Client: The target is a protein from a Bacteroidales bacterium that contains a 4'-phosphopantetheinyl transferase domain.

Its sequence: MEFFIYHIDKAKECFGEDLSISHPKQISIWAKQFLINIIKQKGLTFNAAIECTIEGKPFFSFNPNFHFSISHTKEFIAIAISDKEIGIDIEQERKYKKELVERFFHPKESEYLNSLSNPKEQNQAFTKIWTLKESYVKCTGKGISNMFQAFYITIHDNEPQIHNNETPVKIQFLFDKENQLYISISEQYSSIK

The starting 63-residue minibinder: MDDDDDEEVEVVAYDPGNNIVYRYRFDYRSDRERLYRLIRRLLRLLRRNSGWEIRIRFRRRRR

Predicted structure:
Amino acid sequence: MEFFIYHIDKAKECFGEDLSISHPKQISIWAKQFLINIIKQKGLTFNAAIECTIEGKPFFSFNPNFHFSISHTKEFIAIAISDKEIGIDIEQERKYKKELVERFFHPKESEYLNSLSNPKEQNQAFTKIWTLKESYVKCTGKGISNMFQAFYITIHDNEPQIHNNETPVKIQFLFDKENQLYISISEQYSSIK
Amino acid sequence: MDDDDDEEVEVVAYDPGNNIVYRYRFDYRSDRERLYRLIRRLLRLLRRNSGWEIRIRFRRRRR
């Protein structure tokens, strides 16, 4: 497993900015350009047909054992690569959205988040759970609408646990309070025996 | 459920000229928290040095 972090300003300097498209679309294009450079540096066959699964997970059809995941904030682009299924999510701290959580999260997570009285702690807990759930769902390649309610996250001393998950994963989780950044990487274990 | 084998972790920062301005290697099993401290430091440096690239590699030890 490897992962890479770039500042958005590096992307602008390296690739230029197309002001005729939306900023989120521009960042997505820059992330693909960094990924192409990573592939070239590794000497992999460059036939860059990026396809999507039925659930919308991007993959390379020419190298099915080359797995990647891309995530970005307004400031950073993060790319993870592996020989195993992998998902990355990077987030700036988000405001707690009660309606979103009640609709899409597991009831235990909704109950926990609603029990927090301090708004800052509530935003942090929400962002941690969101980041972890996103990286897991991206790793499994299943759509968000079918997955988020089926499992739940608990976190003790920044050590996450996933409960009721169908697919075992290895997790790297970082919360950077000073930068208000949250990074989660979920990687499937080898299933070869 | 961390079933990680003995893995070496390499953390590198490259400047815009592809020069290594930071490199650190350590045993992941014994130094997991150090990885997170290094990433936090490098993210702060990346904000001040936006042309840098941060790369983290996990390598299995050959036995």
């Amino acid at each position: 497993m490897e992962f890479f972090i770039y500042h958005i300003d590096k992307a602008k300097e390296c690739f230029g900015e197309d002001l005729s498209i939306s900023h989120p679309k521009q960042i997505s294009i820059w992330a693909k350009q960094f990924l192409i450079n990573i592939i070239k540096q590794k000497g992999l066959t460059f036939n860059a047909a990026i396809e999507c699964t039925i659930e919308g997970k991007p993959f390379f059809s020419f190298n099915p054992n080359f797995h990647f995941s891309i995530s970005h904030t307004k400031e950073f682009i993060a790319i993870a690569i592996s020989d195993k299924e992998i998902g990355i999510d990077i987030e700036q701290e988000r405001k707690y959205k009660k309606e979103l959580v009640e609709r899409f999260f597991h009831p235990k997570e909704s109950e926990y988040l609603n029990s927090l009285s301090n708004p800052k702690e509530q935003n942090q807990a929400f962002t941690k759970i969101w980041t972890l759930k996103e990286s897991y769902v991206k790793c499994t390649g299943k759509g968000i609408s079918n997955m988020f309610q089926a499992f739940y996250i608990t976190i003790h001393d920044n050590e996450p646990q996933i409960h009721n998950n169908e697919t075992p994963v290895k997790i790297q989780f970082l919360f950077d309070k000073e930068n208000q950044l949250y990074i989660s990487i979920s990687e499937q274990y080898s299933s070869i025996k | 459920m961390d079933d990680d084998d003995d893995e070496e972790v390499e953390v590198v920062a490259y400047d815009p000229g592809n020069n290594i301005v930071y490199r650190y290697r350590f045993d992941y099993r014994s130094d997991r928290e150090r990885l997170y401290r290094l990433i936090r430091r490098l993210l702060r440096l990346l904000r001040r040095n936006s042309g840098w690239e941060i790369r983290i590699r996990f390598r299995r030890r050959r036995r």

Where is the site?

Consultant: It spans the target's first strand, M1 to H7, a strand around L174, and nearby residues including E75, F76 and N179. The binder's third strand pairs with the first, while its helix lies alongside. All structures and binding changes here are computed, and none is confirmed by measurement. Each mutant is compared with the template, the best design so far.

Client: Are Y28→P and R57→V together likely to harm binding?

Consultant: Yes, likely harmful. Y28, in the binder's helix, hydrogen-bonds to target Q172; proline loses that contact and may distort the helix. On the binder's strand, V57 still touches target E2 but cannot keep arginine's salt bridge. Either substitution could contribute.

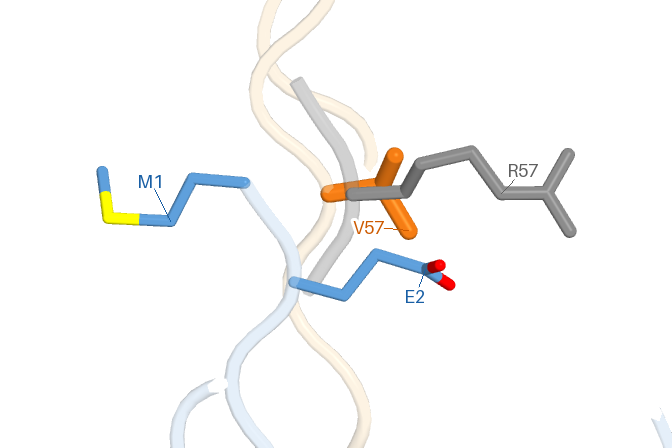
R57→V near target M1 and E2, with the old side chain gray, the new one orange and target residues blue. Dashes in these pictures mark polar contacts in a single prediction; the text goes by what most predictions agree on, which may be fewer bonds.

Client: Would a mutant with L46→K and R57→A lose grip on the target?

Consultant: Yes, its predicted grip loosens greatly, and no reliable binding arrangement emerges. The binder's helical L46 nestles against target I5, Y6, H7 and F76, a largely nonpolar patch that probably suits a charge poorly. Alanine at 57 also removes the charge that pairs with target E2.

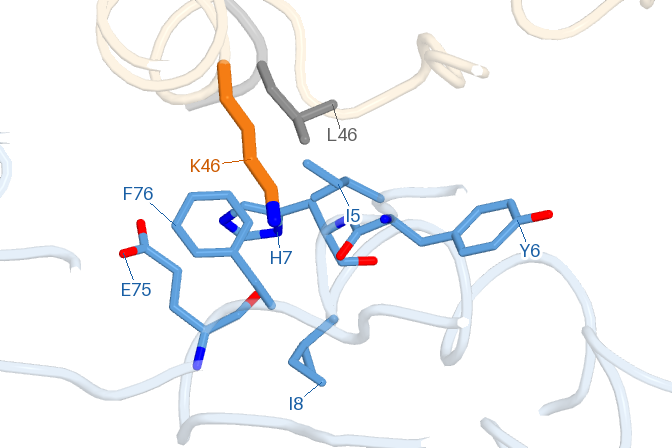
L46→K overlaid on the template's pose, with target I5, Y6, H7 and F76.

Client: Do D4→Y and L35→I make a better or a worse binder?

Consultant: A better one, by prediction, and it becomes the template. In the binder's opening loop, Y4 gives up aspartate's salt bridge to target K170 but still rests against it, perhaps because a ring suits lysine's long carbon chain. In the helix, L35 only grazes target Q172, and isoleucine makes no lasting contact. These contacts don't clearly explain the gain.

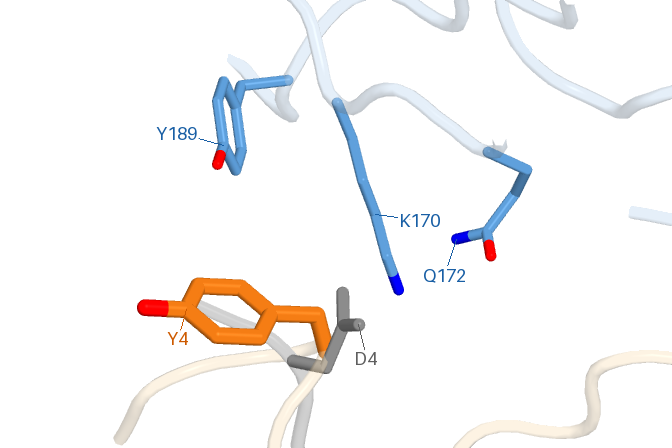
D4→Y with target K170, Q172 and Y189.

Client: Is W52→R with I56→G predicted to improve on the template?

Consultant: No, it is a large step backward, with no dependable placement on the target. The binder's loop residue W52 just brushes target I5 and K10, while I56 pairs backbones with target F3 and presses against its ring. Glycine removes that side chain and may loosen the strand; losing tryptophan could also unsettle the fold.

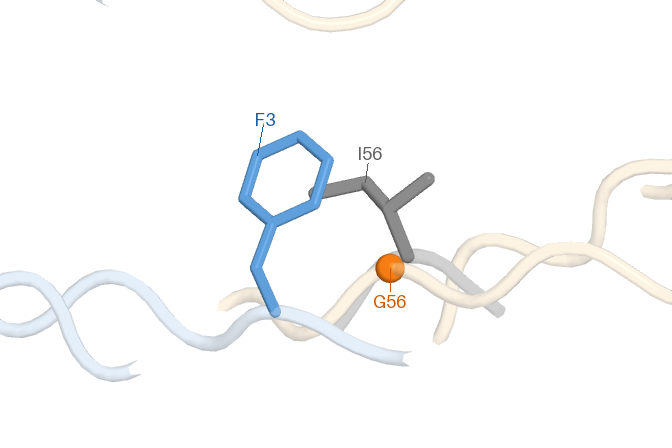
I56→G overlaid on the template's pose, with target F3.

Client: Are I54→A and I56→E likely to hurt binding?

Consultant: Yes, likely very harmful; the binder's position becomes uncertain. These strand residues make backbone hydrogen bonds to target I5 and F3, respectively. Branched side chains like isoleucine favor strands, so alanine may weaken the pairing, while glutamate would put a charge beside nonpolar F3.

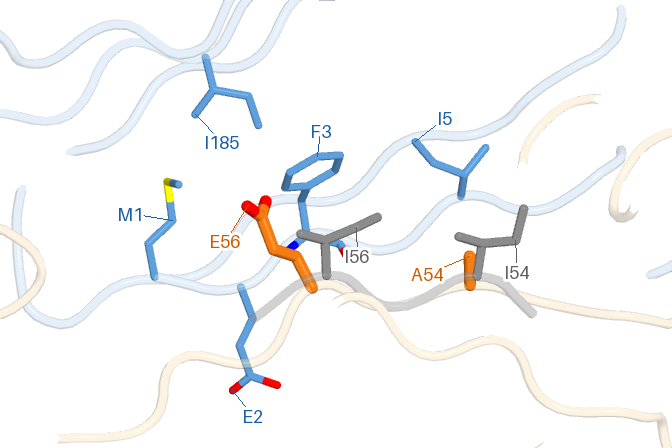
I54→A and I56→E overlaid on the template's pose, with target M1, F3 and I5.

Client: Would G51→E with F58→Y loosen the binder's hold?

Consultant: Yes, a looser hold is expected. In the loop after the binder's helix, E51 keeps glycine's backbone bond to target K10. On the strand, Y58 stays against target M1 and Q172 and adds a hydrogen bond to Q172, but loses phenylalanine's contact with F3. Binder E53 also loses its bond to target Y6. The new bond apparently doesn't offset the costs.

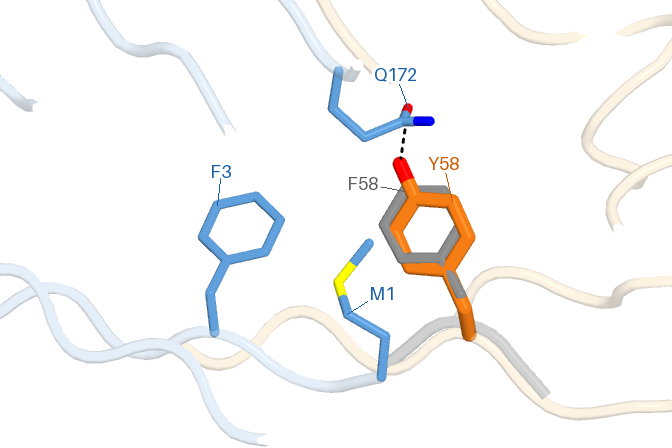
F58→Y with target M1, F3 and Q172.

Client: Is the binder better or worse with E7→D and R47→H?

Consultant: Worse, according to the prediction. The binder's helical R47 lies against target E75, F76 and N179, with a salt bridge to E75 and a hydrogen bond to N179. Histidine, shorter and mostly uncharged, keeps only F76, a plausible cause. In the opening loop, D7 also loses glutamate's salt bridge to target K170.

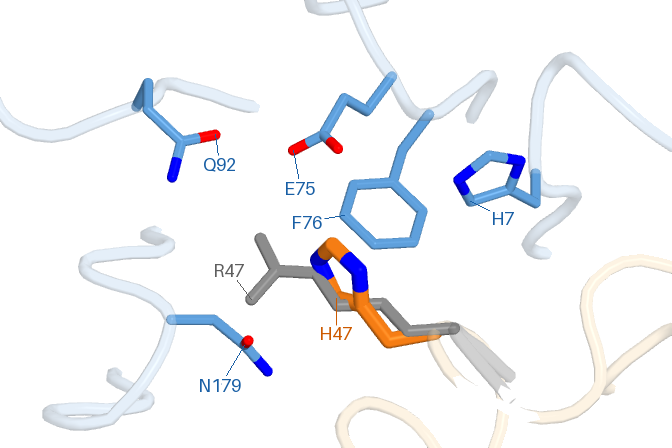
R47→H with target E75, F76 and N179.

Client: Does the mutant with D3→N and E53→R come out ahead of the template?

Consultant: No, it is predicted to fall far behind. Position 3, in the binder's opening loop, has no lasting contact either way. On the strand, E53 touches target F4 and Y6 and hydrogen-bonds to Y6. Arginine loses F4 and that bond, and lies against Y6 and positively charged K10. That makes E53→R the likelier cause, though it isn't tested alone.

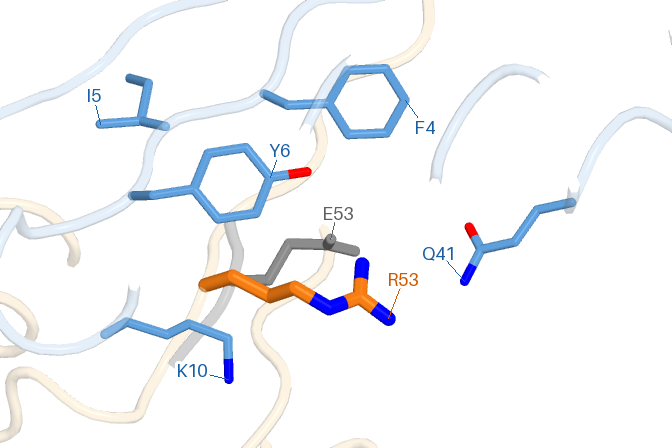
E53→R with target F4, Y6 and K10.

Client: Should I expect harm from E7→L and Y28→P?

Consultant: Yes, severe harm to predicted binding. The binder's loop loses the salt bridge from position 7 to target K170. In its helix, proline again removes Y28's contact with target Q172, and Y36 loses its own hydrogen bond there. Some helix contacts with the target's backbone appear, so proline may be shifting the helix unfavorably.

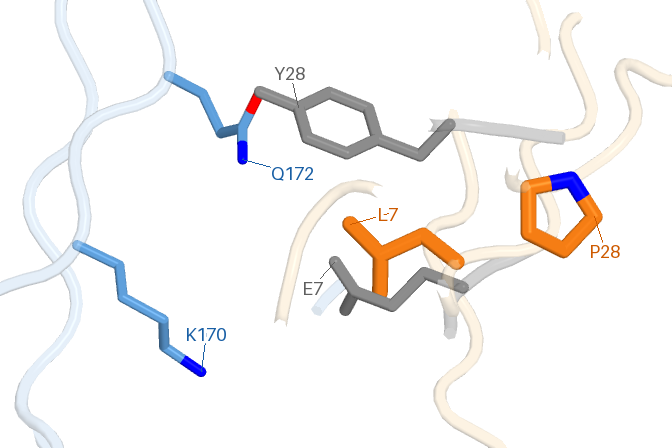
Y28→P and E7→L with target K170 and Q172.

Client: Would R44→K with L46→Y weaken the grip?

Consultant: Yes, the modelled grip weakens sharply, leaving no trustworthy arrangement. In the template's helix, R44 forms salt bridges to target D176 and E178; lysine keeps the charge but offers fewer hydrogen bonds. Tyrosine may be too bulky for L46's place between target I5 and F76. As with lysine there, a poorer fit than leucine's is plausible.

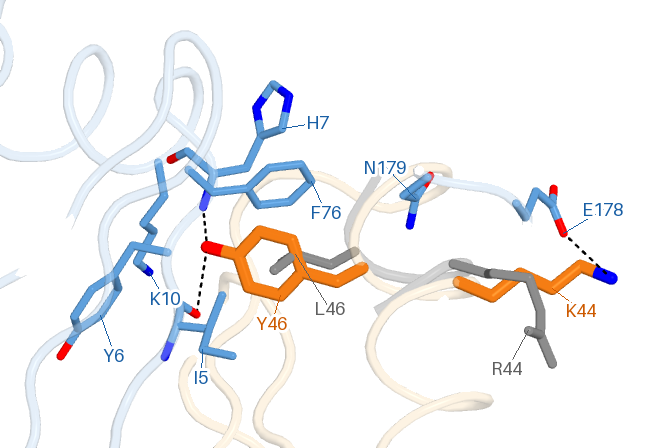
L46→Y and R44→K with target I5, H7, F76 and E178.

Client: What about R44→N and R47→M: better binder or worse?

Consultant: Far worse in the prediction, which cannot settle on a pose. Both helix positions lose their positive charge, so neither could form the template's salt bridges to target D176, E178 and E75. Methionine is long but cannot replace arginine's polar tip. This acidic edge of the site seems to want its arginine partners.

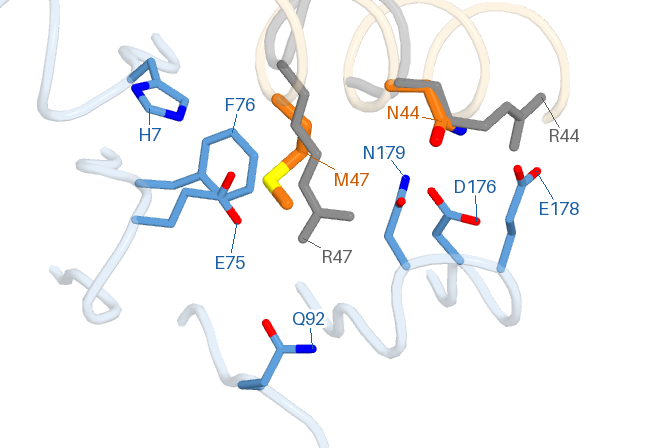
R47→M and R44→N overlaid on the template's pose, with target E75, D176, E178 and N179.

Client: Is I56→Y with F58→V an expected improvement?

Consultant: No, a predicted step backward, although both strand positions keep their backbone bonds. Y56 touches target F3, as isoleucine does, and also reaches M1 and hydrogen-bonds to Q172. V58 loses phenylalanine's packing against all three, and binder Y28 and Y36 lose their bonds to Q172. Moving the ring along the strand seems a poor exchange.

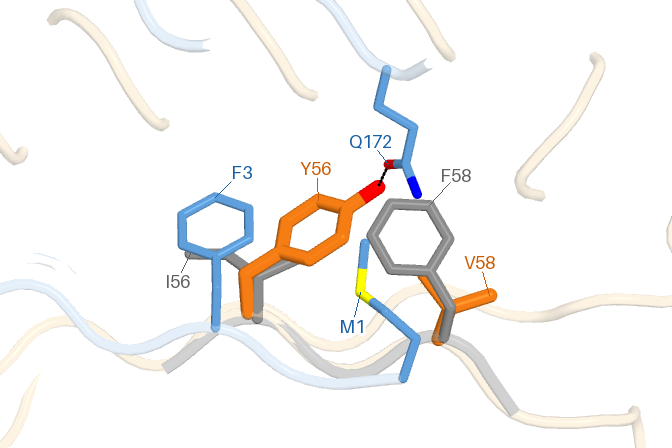
I56→Y and F58→V with target M1, F3 and Q172.

Client: Are E7→R and S50→P likely to be harmful?

Consultant: No, likely beneficial, and this mutant becomes the template. Just past the binder's helix, P50 touches target H7 and D9 as serine does, and may stiffen the loop. R7 has no lasting contact, so the salt bridge from position 7 to target K170 appears dispensable. Nearby, binder D2 and Y4 gain backbone bonds to target Y189, and Y4 hydrogen-bonds to E187. Neither substitution can take sole credit.

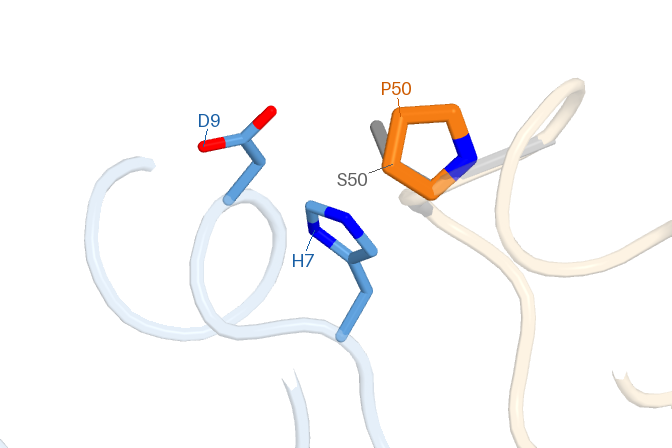
S50→P with target H7 and D9.

Client: Would the binder lose its hold with R47→W and F58→I?

Consultant: Yes, the computed loss is large, with no convincing placement. In the helix, tryptophan cannot form R47's salt bridge to target E75, a weakness it shares with histidine and methionine. On the strand, isoleucine lacks the ring that F58 lays against target M1 and Q172. Both may matter.

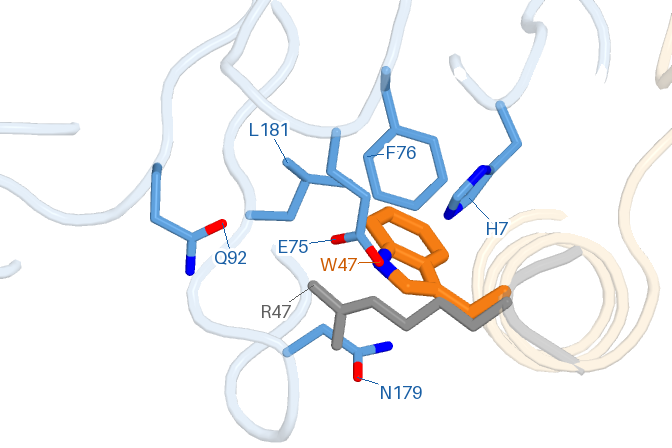
R47→W overlaid on the template's pose, with target E75, F76 and N179.

Client: Do P16→M and R57→A leave the binder better or worse?

Consultant: Neither; predicted binding stays comparable, and the template is kept. In a binder loop, M16 reaches target K10 and E13, where proline has no lasting contact. On the strand, A57 still touches target E2, losing the salt bridge but also a potentially repulsive approach to K42. These changes may cancel. Alanine's tolerance here points toward L46→K as the trouble in the earlier mutant carrying R57→A.

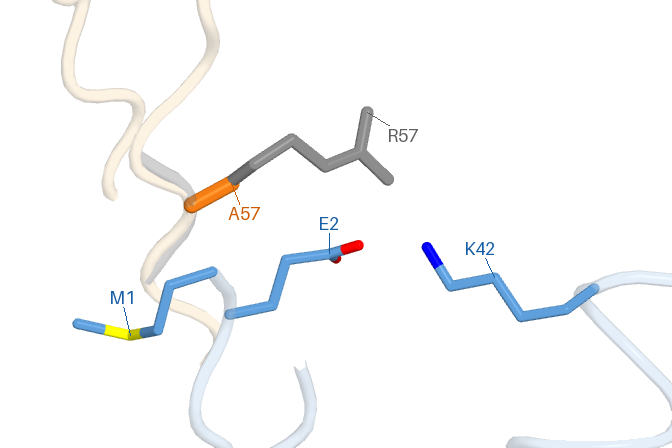
R57→A with target M1, E2 and K42.

Client: Would L43→E with F58→R improve on the template?

Consultant: No, it is predicted to be much worse, and its position on the target is unresolved. The binder's helical L43 sits against target I5 and L181, where burying glutamate is probably costly. Arginine on the strand also replaces the F58 ring beside target M1 and Q172 with a charge.

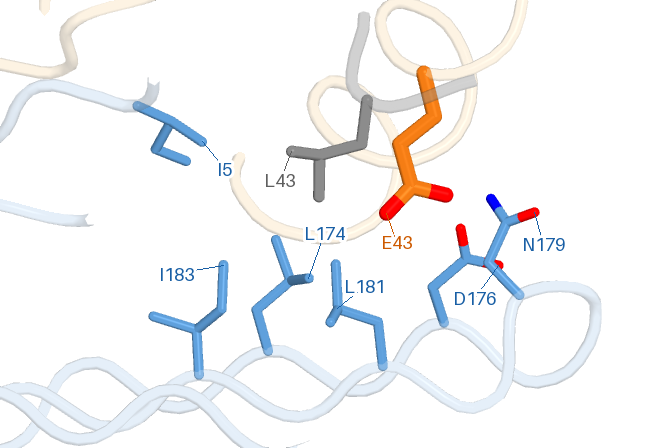
L43→E overlaid on the template's pose, with target I5, L174, D176 and L181.

Client: Which design is best overall?

Consultant: The one carrying D4→Y, L35→I, E7→R and S50→P. It is predicted to bind far better than the starting design, and its modelled interface is confident.

Its sequence: MDDYDDREVEVVAYDPGNNIVYRYRFDYRSDRERIYRLIRRLLRLLRRNPGWEIRIRFRRRRR

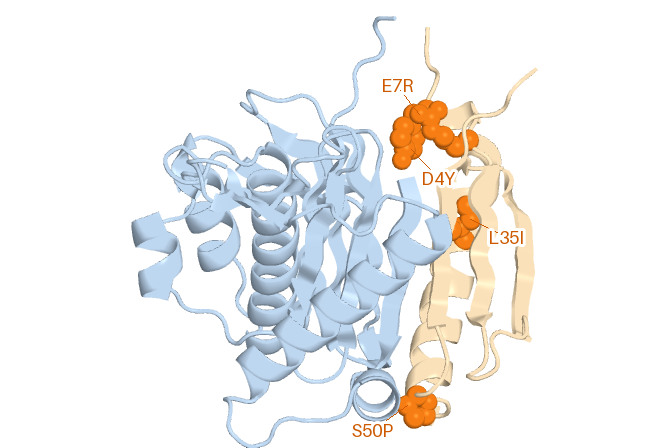
The final complex, with the target pale blue, the binder pale orange and side chains that differ from the start as orange spheres.

Client: So what does this target want from a binder?

Consultant: The predictions favor a binder strand paired with target M1, F3 and I5, with isoleucines at 54 and 56, phenylalanine at 58, and glutamate at 53 to bond with target Y6. In the binder's helix, they favor leucines at 43 and 46 on the nonpolar surface of target I5, F76 and L181, arginines at 44 and 47 facing D176, E178 and E75, and tyrosine at 28 beside Q172.

The gains come with changes around that core, including tyrosine at binder position 4 and proline at 50, while 57 appears more forgiving. The predictions disfavor charges at 43, 46, 56 or 58, extra bulk at 46, glycine at 56, proline at 28, arginine at 53 and losing the helix arginines at 44 and 47. Because the substitutions come in pairs, each preference for a single position remains an inference.